A tryptophan on a surface loop marks this site on the target, 2-amino-4-hydroxy-6-hydroxymethyldihydropteridine pyrophosphokinase. Its indole offers both a broad nonpolar face and a hydrogen bond donor.

Target sequence: MQVFIGLGSNLDNPAAQLKSALAAIRAHSEIALICCSPFYRSIAVGPPQPDYVNAVAELQTNLKPEPLLDALQAIENDHGRVRTEHWGARTLDLDLLLYGDTTLNTVRLTVPHPWMTARNFVLRPLCDIAPELVIPGGDAVESYLAGVGDQGLIRLDEDN

Starting minibinder, 78 residues: QYYPFLKMLLESTESEAIKKLLEEIYDKFMEIKENEEGAEAKNKAFKFAAKKIAKLPKEKRLEAAQLIDNLVREIFDQ

Backbone model:
Amino acid sequence: MQVFIGLGSNLDNPAAQLKSALAAIRAHSEIALICCSPFYRSIAVGPPQPDYVNAVAELQTNLKPEPLLDALQAIENDHGRVRTEHWGARTLDLDLLLYGDTTLNTVRLTVPHPWMTARNFVLRPLCDIAPELVIPGGDAVESYLAGVGDQGLIRLDEDN
Amino acid sequence: QYYPFLKMLLESTESEAIKKLLEEIYDKFMEIKENEEGAEAKNKAFKFAAKKIAKLPKEKRLEAAQLIDNLVREIFDQ
């Protein structure tokens, strides 16, 4: 099953947190990492807090949606939550965005992710790796991105 | 416990429509937090907020989503 996830961090070297999460995903026996978008720095809005680094990854797995959610949460937990003296900071977020062409609405999980169409830090990197993707029950990712814009996003170059 | 955080968010925008939405979202999130935990609480919070954001004019939706993301992370991310 083709899957898309969102990755985000604004603590403890955020780019390194995302790289560590991708390595954990790549090492998982039931998940294959197909590709990852460029990393983006997104300017934090609201209370003073560090900027985020965000990316989107394409996965392949035979795990069903809720076992997949459990695996992602286990990776988040391994990176810990570090509450600083500043509000809103988070070590690692992993969000399930899309699970094939499936529409799911369980008590634990909604797919497509209900906020993905309002999050330019999801739409921009998703469009980078899947420019022709149409969200199940919705429109093309590129159309949503055009509507919200990419203000406050800075693409980070790869070290290599 | 989270009210001082809401006040900071209200001060982060000049939009009265977004301020009113933040207060409504906050009240709902406190209700969810009292009755739900874990993935269920977060999922319910996202679904409620998505409905409310969709009712805003398109040009306000990004700012609103960004501010409400702060509430979700502060209240529900454990």

All structures here are modelled, and every statement about binding is a prediction drawn from them rather than a measurement.

The tryptophan is W115, and the binder's third and fourth helices surround it with F46, A49, I53, I68 and V72. The first helix lies against target P47 and W87. Each step mutates the template, the best binder so far, and only an improvement replaces it.

Step 1 changes A to Q at position 39, and predicted binding stays about the same. Alanine rests against target R108. Glutamine also reaches target L69 and hydrogen bonds to Q73 and the R108 backbone. Losses elsewhere, including the bond from binder E74 to target G88, may offset these gains. Alanine stays.

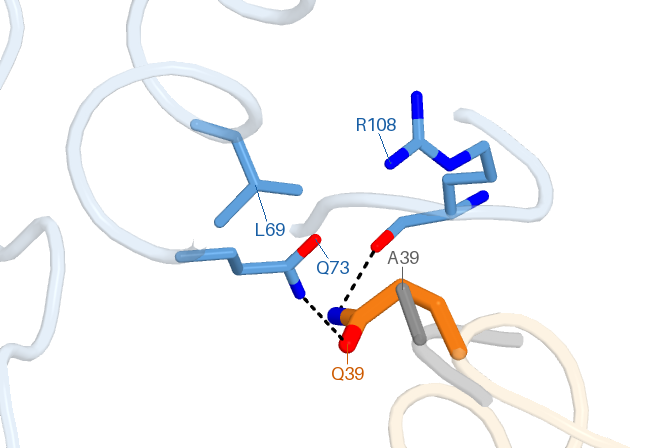
A to Q at position 39, with the old side chain gray, the new one orange, and target L69, Q73 and R108 blue. The close-ups each come from a single predicted structure, whose polar contacts are dashed; the text goes by what most predictions agree on, which may be fewer bonds.

Step 2 combines F to L at position 46 with D to N at position 77, and is expected to give a stronger binder. In helix 3, leucine keeps target H113 and W115, gives up P114, and adds a hydrogen bond from its backbone to W115. In the binder's tail, asparagine forfeits a salt bridge to target R90 but hydrogen bonds to target D93, which the aspartate probably repelled. Either mutation could be responsible, and both enter the template.

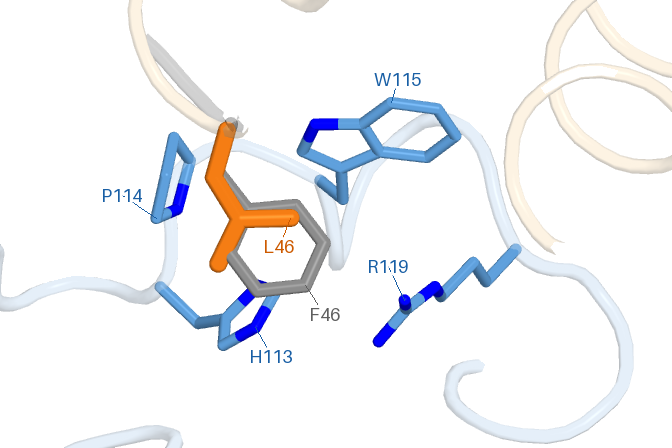
F to L at position 46, with target H113, P114, W115 and R119.

Step 3 makes A to V at position 39 and K to E at position 42. A weaker binder is expected. Valine touches target R108 just as alanine does, while glutamate loses the lysine's salt bridge to target D95. The charge reversal is the likelier cause, and neither mutation is kept.

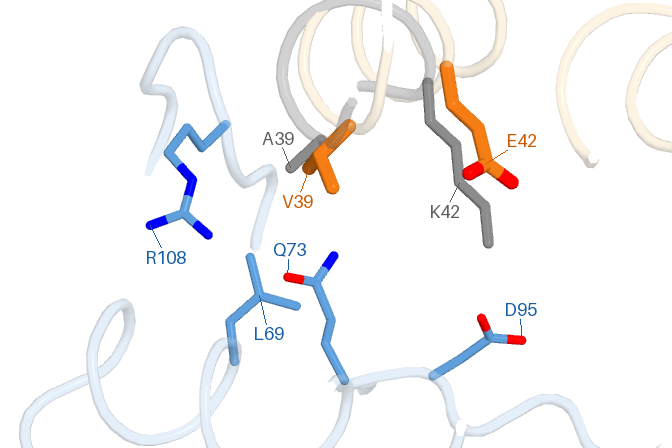
A to V at position 39 and K to E at position 42, near target D95 and R108.

Step 4 brings P to I at position 4, F to S at position 5 and N to H at position 70, with little change in predicted binding. Serine abandons the phenylalanine's contacts with target P47 and W87, but isoleucine reaches P47 and may compensate. Histidine preserves the hydrogen bonds to target V45 and Q49. The template stands.

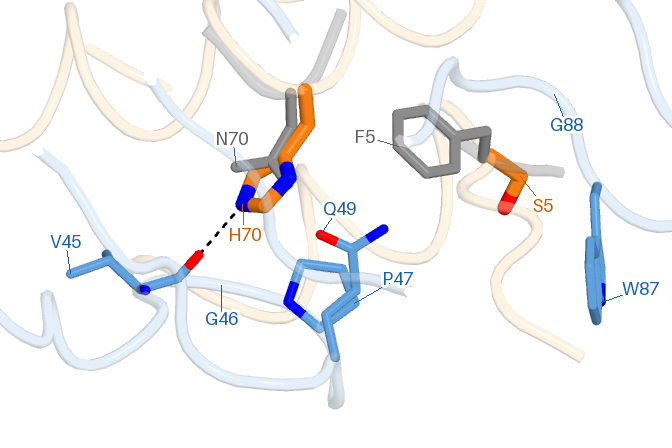
N to H at position 70 and F to S at position 5, with target V45, P47, Q49 and W87.

Step 5, A to G at position 50, is expected to make a much stronger binder. The alanine in helix 3 presses on target P114, whereas glycine only grazes P114 and W115. Binder D69 gains a hydrogen bond to W115, although binder K42 loses its salt bridge. Glycine usually destabilizes a helix, but removing the methyl group may let this one settle better against the loop. It joins the template.

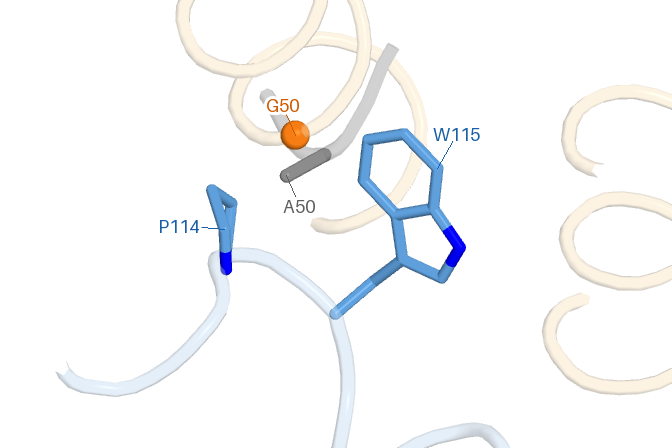
A to G at position 50, facing target P114 and W115.

Step 6 introduces K to F at position 47, R to E at position 61 and R to V at position 73. This is expected to be a much weaker binder and is set aside. Phenylalanine cannot make the lysine's hydrogen bonds to target N105 and T106. Valine touches target R90 but loses the arginine's bond to Y52 and salt bridge to D93. Position 61 hardly meets the target either way, so the lost polar pairings probably matter most.

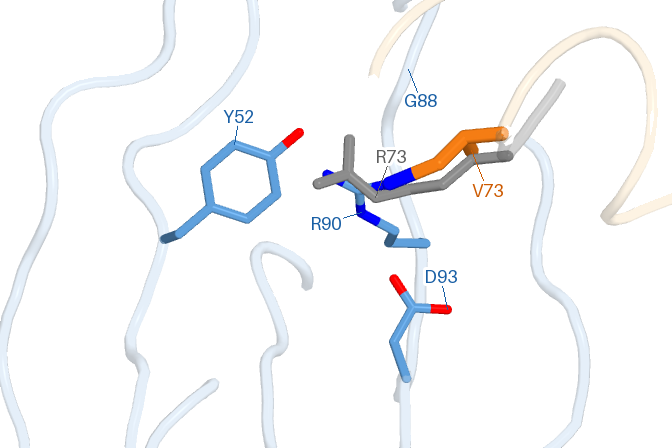
R to V at position 73, among target Y52, G88, R90 and D93.

Step 7 changes E to F at position 36, R to F at position 61 and N to D at position 77. The prediction is a far weaker binder. Position 36 has no lasting contact before or after, and binder F61 gains packing against target A118 and V148. Aspartate, however, returns a negative charge to the neighborhood of target D93, a plausible but unproven cause. All three are dropped.

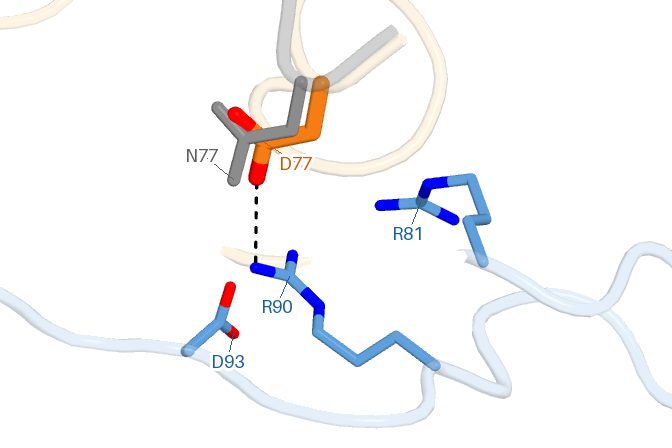
N to D at position 77, near target R81, R90 and D93.

Step 8 pairs E to R at position 74 with Q to S at position 78, and the design is expected to be a weaker binder. Arginine loses the glutamate's salt bridge to target R81 and its contact with W87. Serine loses the glutamine's hydrogen bond to target R83. This arginine-rich loop seems a poor home for another positive charge, and the template is unchanged.

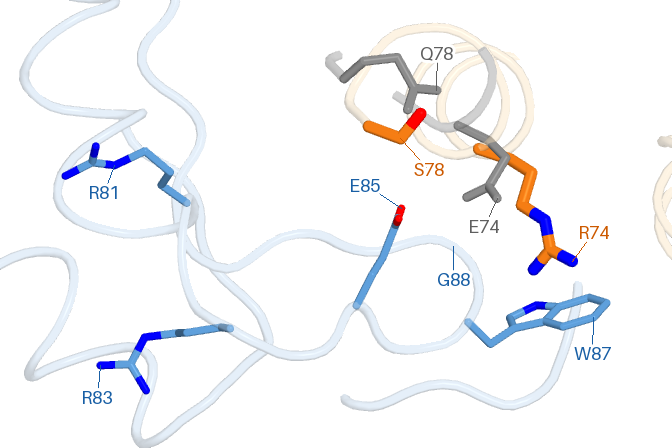
E to R at position 74 and Q to S at position 78, with target R81, R83 and W87.

Step 9 makes F to Y at position 5, R to S at position 61 and D to A at position 69. A much weaker binder is expected, so none is retained. Tyrosine keeps the contacts with target P47 and W87, and position 61 remains marginal. Alanine touches target W115 but loses the aspartate's hydrogen bond to it and the salt bridge to target R119, making it the leading suspect.

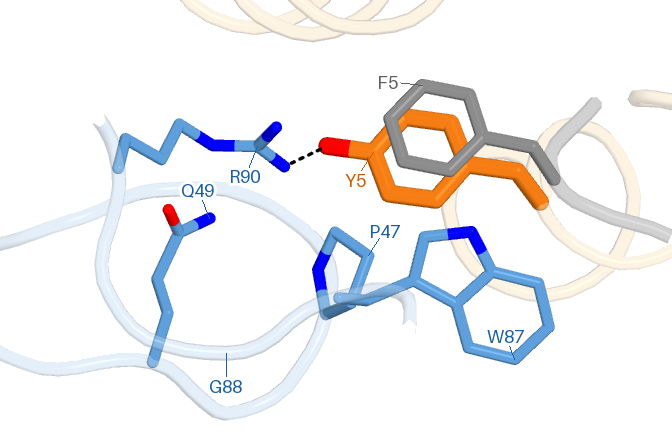
F to Y at position 5, beside target P47 and W87.

Step 10, K to P at position 58, leaves predicted binding essentially level. Neither residue holds a contact with the target from this spot early in helix 4, where proline is most easily tolerated. The template keeps lysine.

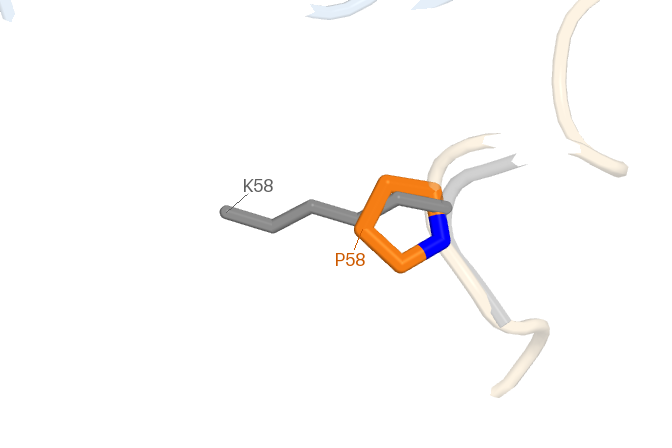
K to P at position 58, with no target residue near enough to draw.

Step 11 changes G to I at position 50, and is expected to yield a far weaker binder. Isoleucine packs against target W115, but binder V72 loses its contact with that residue, binder D69 its hydrogen bond to it, and binder L62 its contact with target N120. Glycine outperforms both alanine and isoleucine, which suggests that bulk here crowds the interface. Glycine remains.

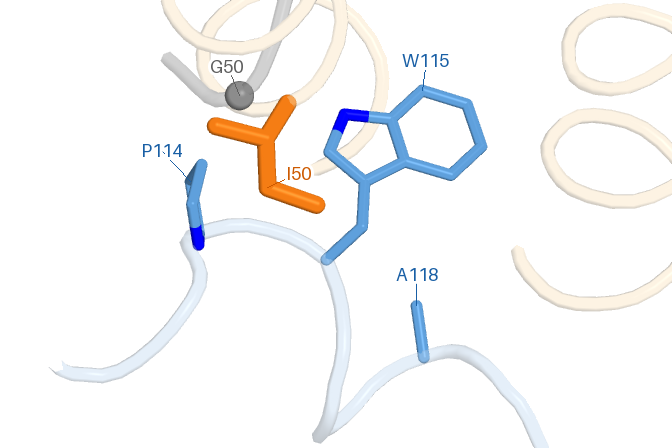
G to I at position 50, with target P114, W115 and A118.

Step 12 combines K to P at position 58, L to N at position 62 and N to E at position 77. The result is expected to be a stronger binder and becomes the template. Proline now touches target G147. Where leucine only leaned on target N120, binder N62 adds hydrogen bonds to the backbones of A118 and N120. Glutamate forms a salt bridge with target R90, its extra length perhaps keeping the charge clear of D93. Binder D69 loses its hydrogen bond to target W115, so that bond appears dispensable. Proline alone was neutral, which points toward the other mutations without separating them.

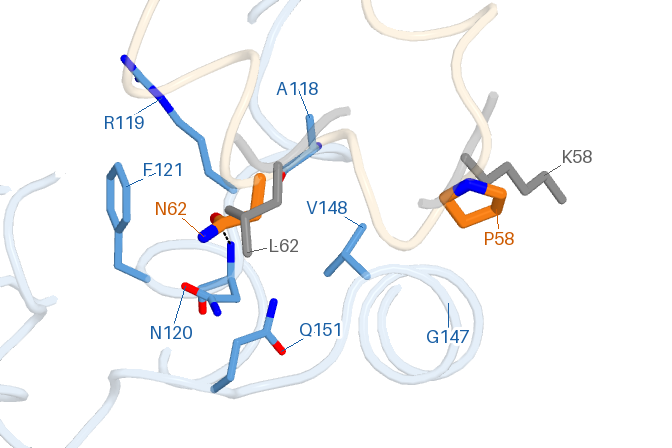
L to N at position 62 and K to P at position 58, with target A118, N120 and G147.

Step 13, K to R at position 47, is expected to give a comparable binder. Arginine keeps the lysine's contact with target T110 and adds hydrogen bonds to T110 and the T106 backbone. The contacts do not explain the lack of benefit, and lysine stays.

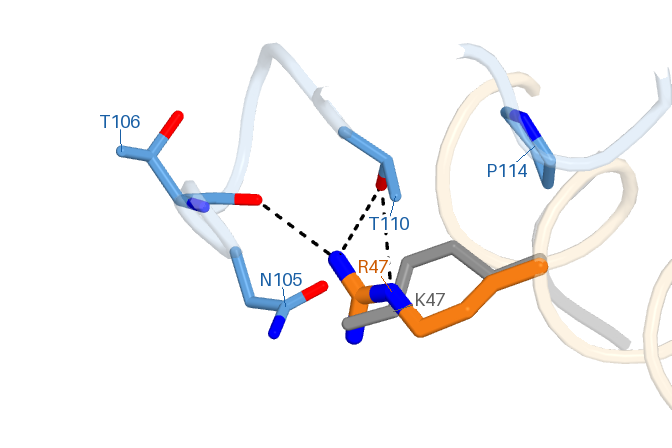
K to R at position 47, beside target N105, T106 and T110.

Step 14 makes F to K at position 5 and R to M at position 61, for a predicted weaker binder. Lysine holds target W87 but loses P47, while methionine keeps target A118 and adds V148. Losing the aromatic ring may cost more here than in step 4, where an isoleucine covered P47. Neither mutation is adopted.

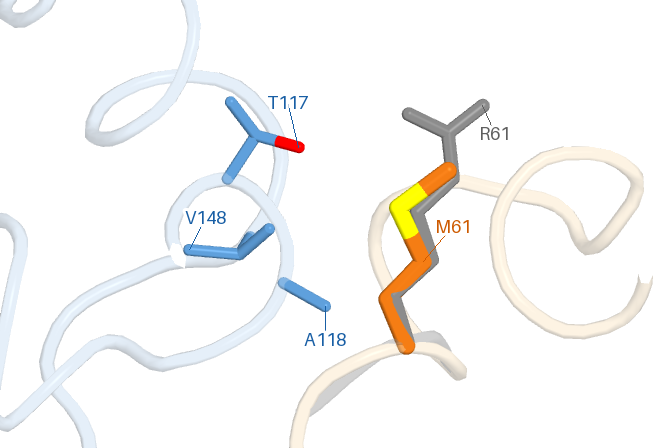
R to M at position 61, near target T117, A118 and V148.

Step 15 changes E to S at position 59, with no real shift in expected binding. Glutamate skims target G147 and V148, and serine skims only G147, so there seems little at stake. The template carries on unaltered.

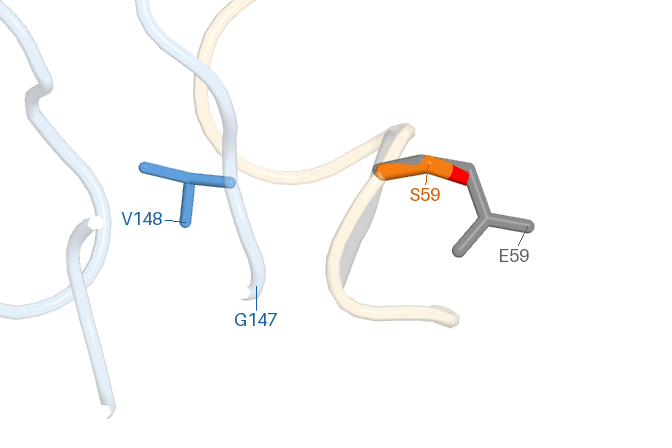
E to S at position 59, with target G147 and V148.

Step 16 pairs N to Y at position 62 with A to M at position 65. This design is expected to be a much weaker binder and is discarded. Tyrosine loses the asparagine's hydrogen bonds to target A118 and N120. Methionine presses on target W115, A118 and R119, which alanine merely brushed, and binder Q66 loses its bond to target V45. The added bulk may displace helix 4.

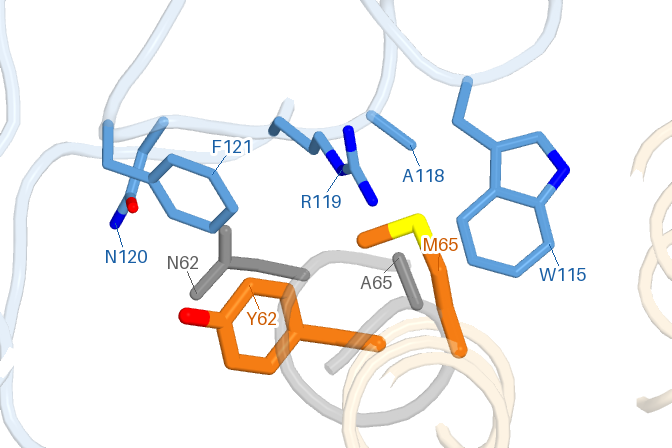
N to Y at position 62 and A to M at position 65, with target W115, A118, R119 and N120.

The best design is the template from step 12, expected to be a much stronger binder than the start. It carries L46, G50, P58, N62 and E77.

Final sequence: QYYPFLKMLLESTESEAIKKLLEEIYDKFMEIKENEEGAEAKNKALKFAGKKIAKLPPEKRNEAAQLIDNLVREIFEQ

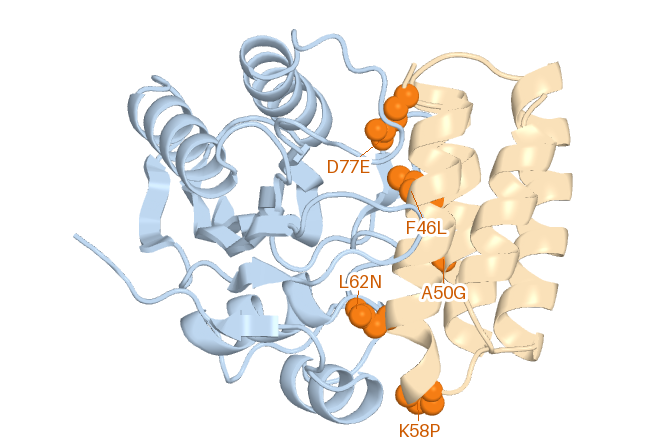
The final complex, with the target pale blue, the binder pale orange, and side chains that differ from the start as orange spheres.

The predictions favor a close nonpolar pocket around target W115, built from binder L46, A49, I53, I68 and V72, with glycine at position 50 as the clearest single gain. Nonpolar side chains at binder positions 5, 8 and 9 cover target P47.

Around this core they favor matched polar partners, though the evidence comes mostly from combined mutations. On the binder, that means asparagine at 62 for the target backbone at A118 and N120, aspartate at 69 for R119, arginine at 73 for Y52, and glutamate at 77 for R90. Lysine or arginine serves at 47. Binder N43, never varied, hydrogen bonds to target T106, V107 and T110.

The predictions disfavor bulk at binder position 50 and, less certainly, at 62 and 65. They also argue against charge reversals at 42 and 74, small nonpolar residues at 69 and 73, and a short acid at 77 beside target D93.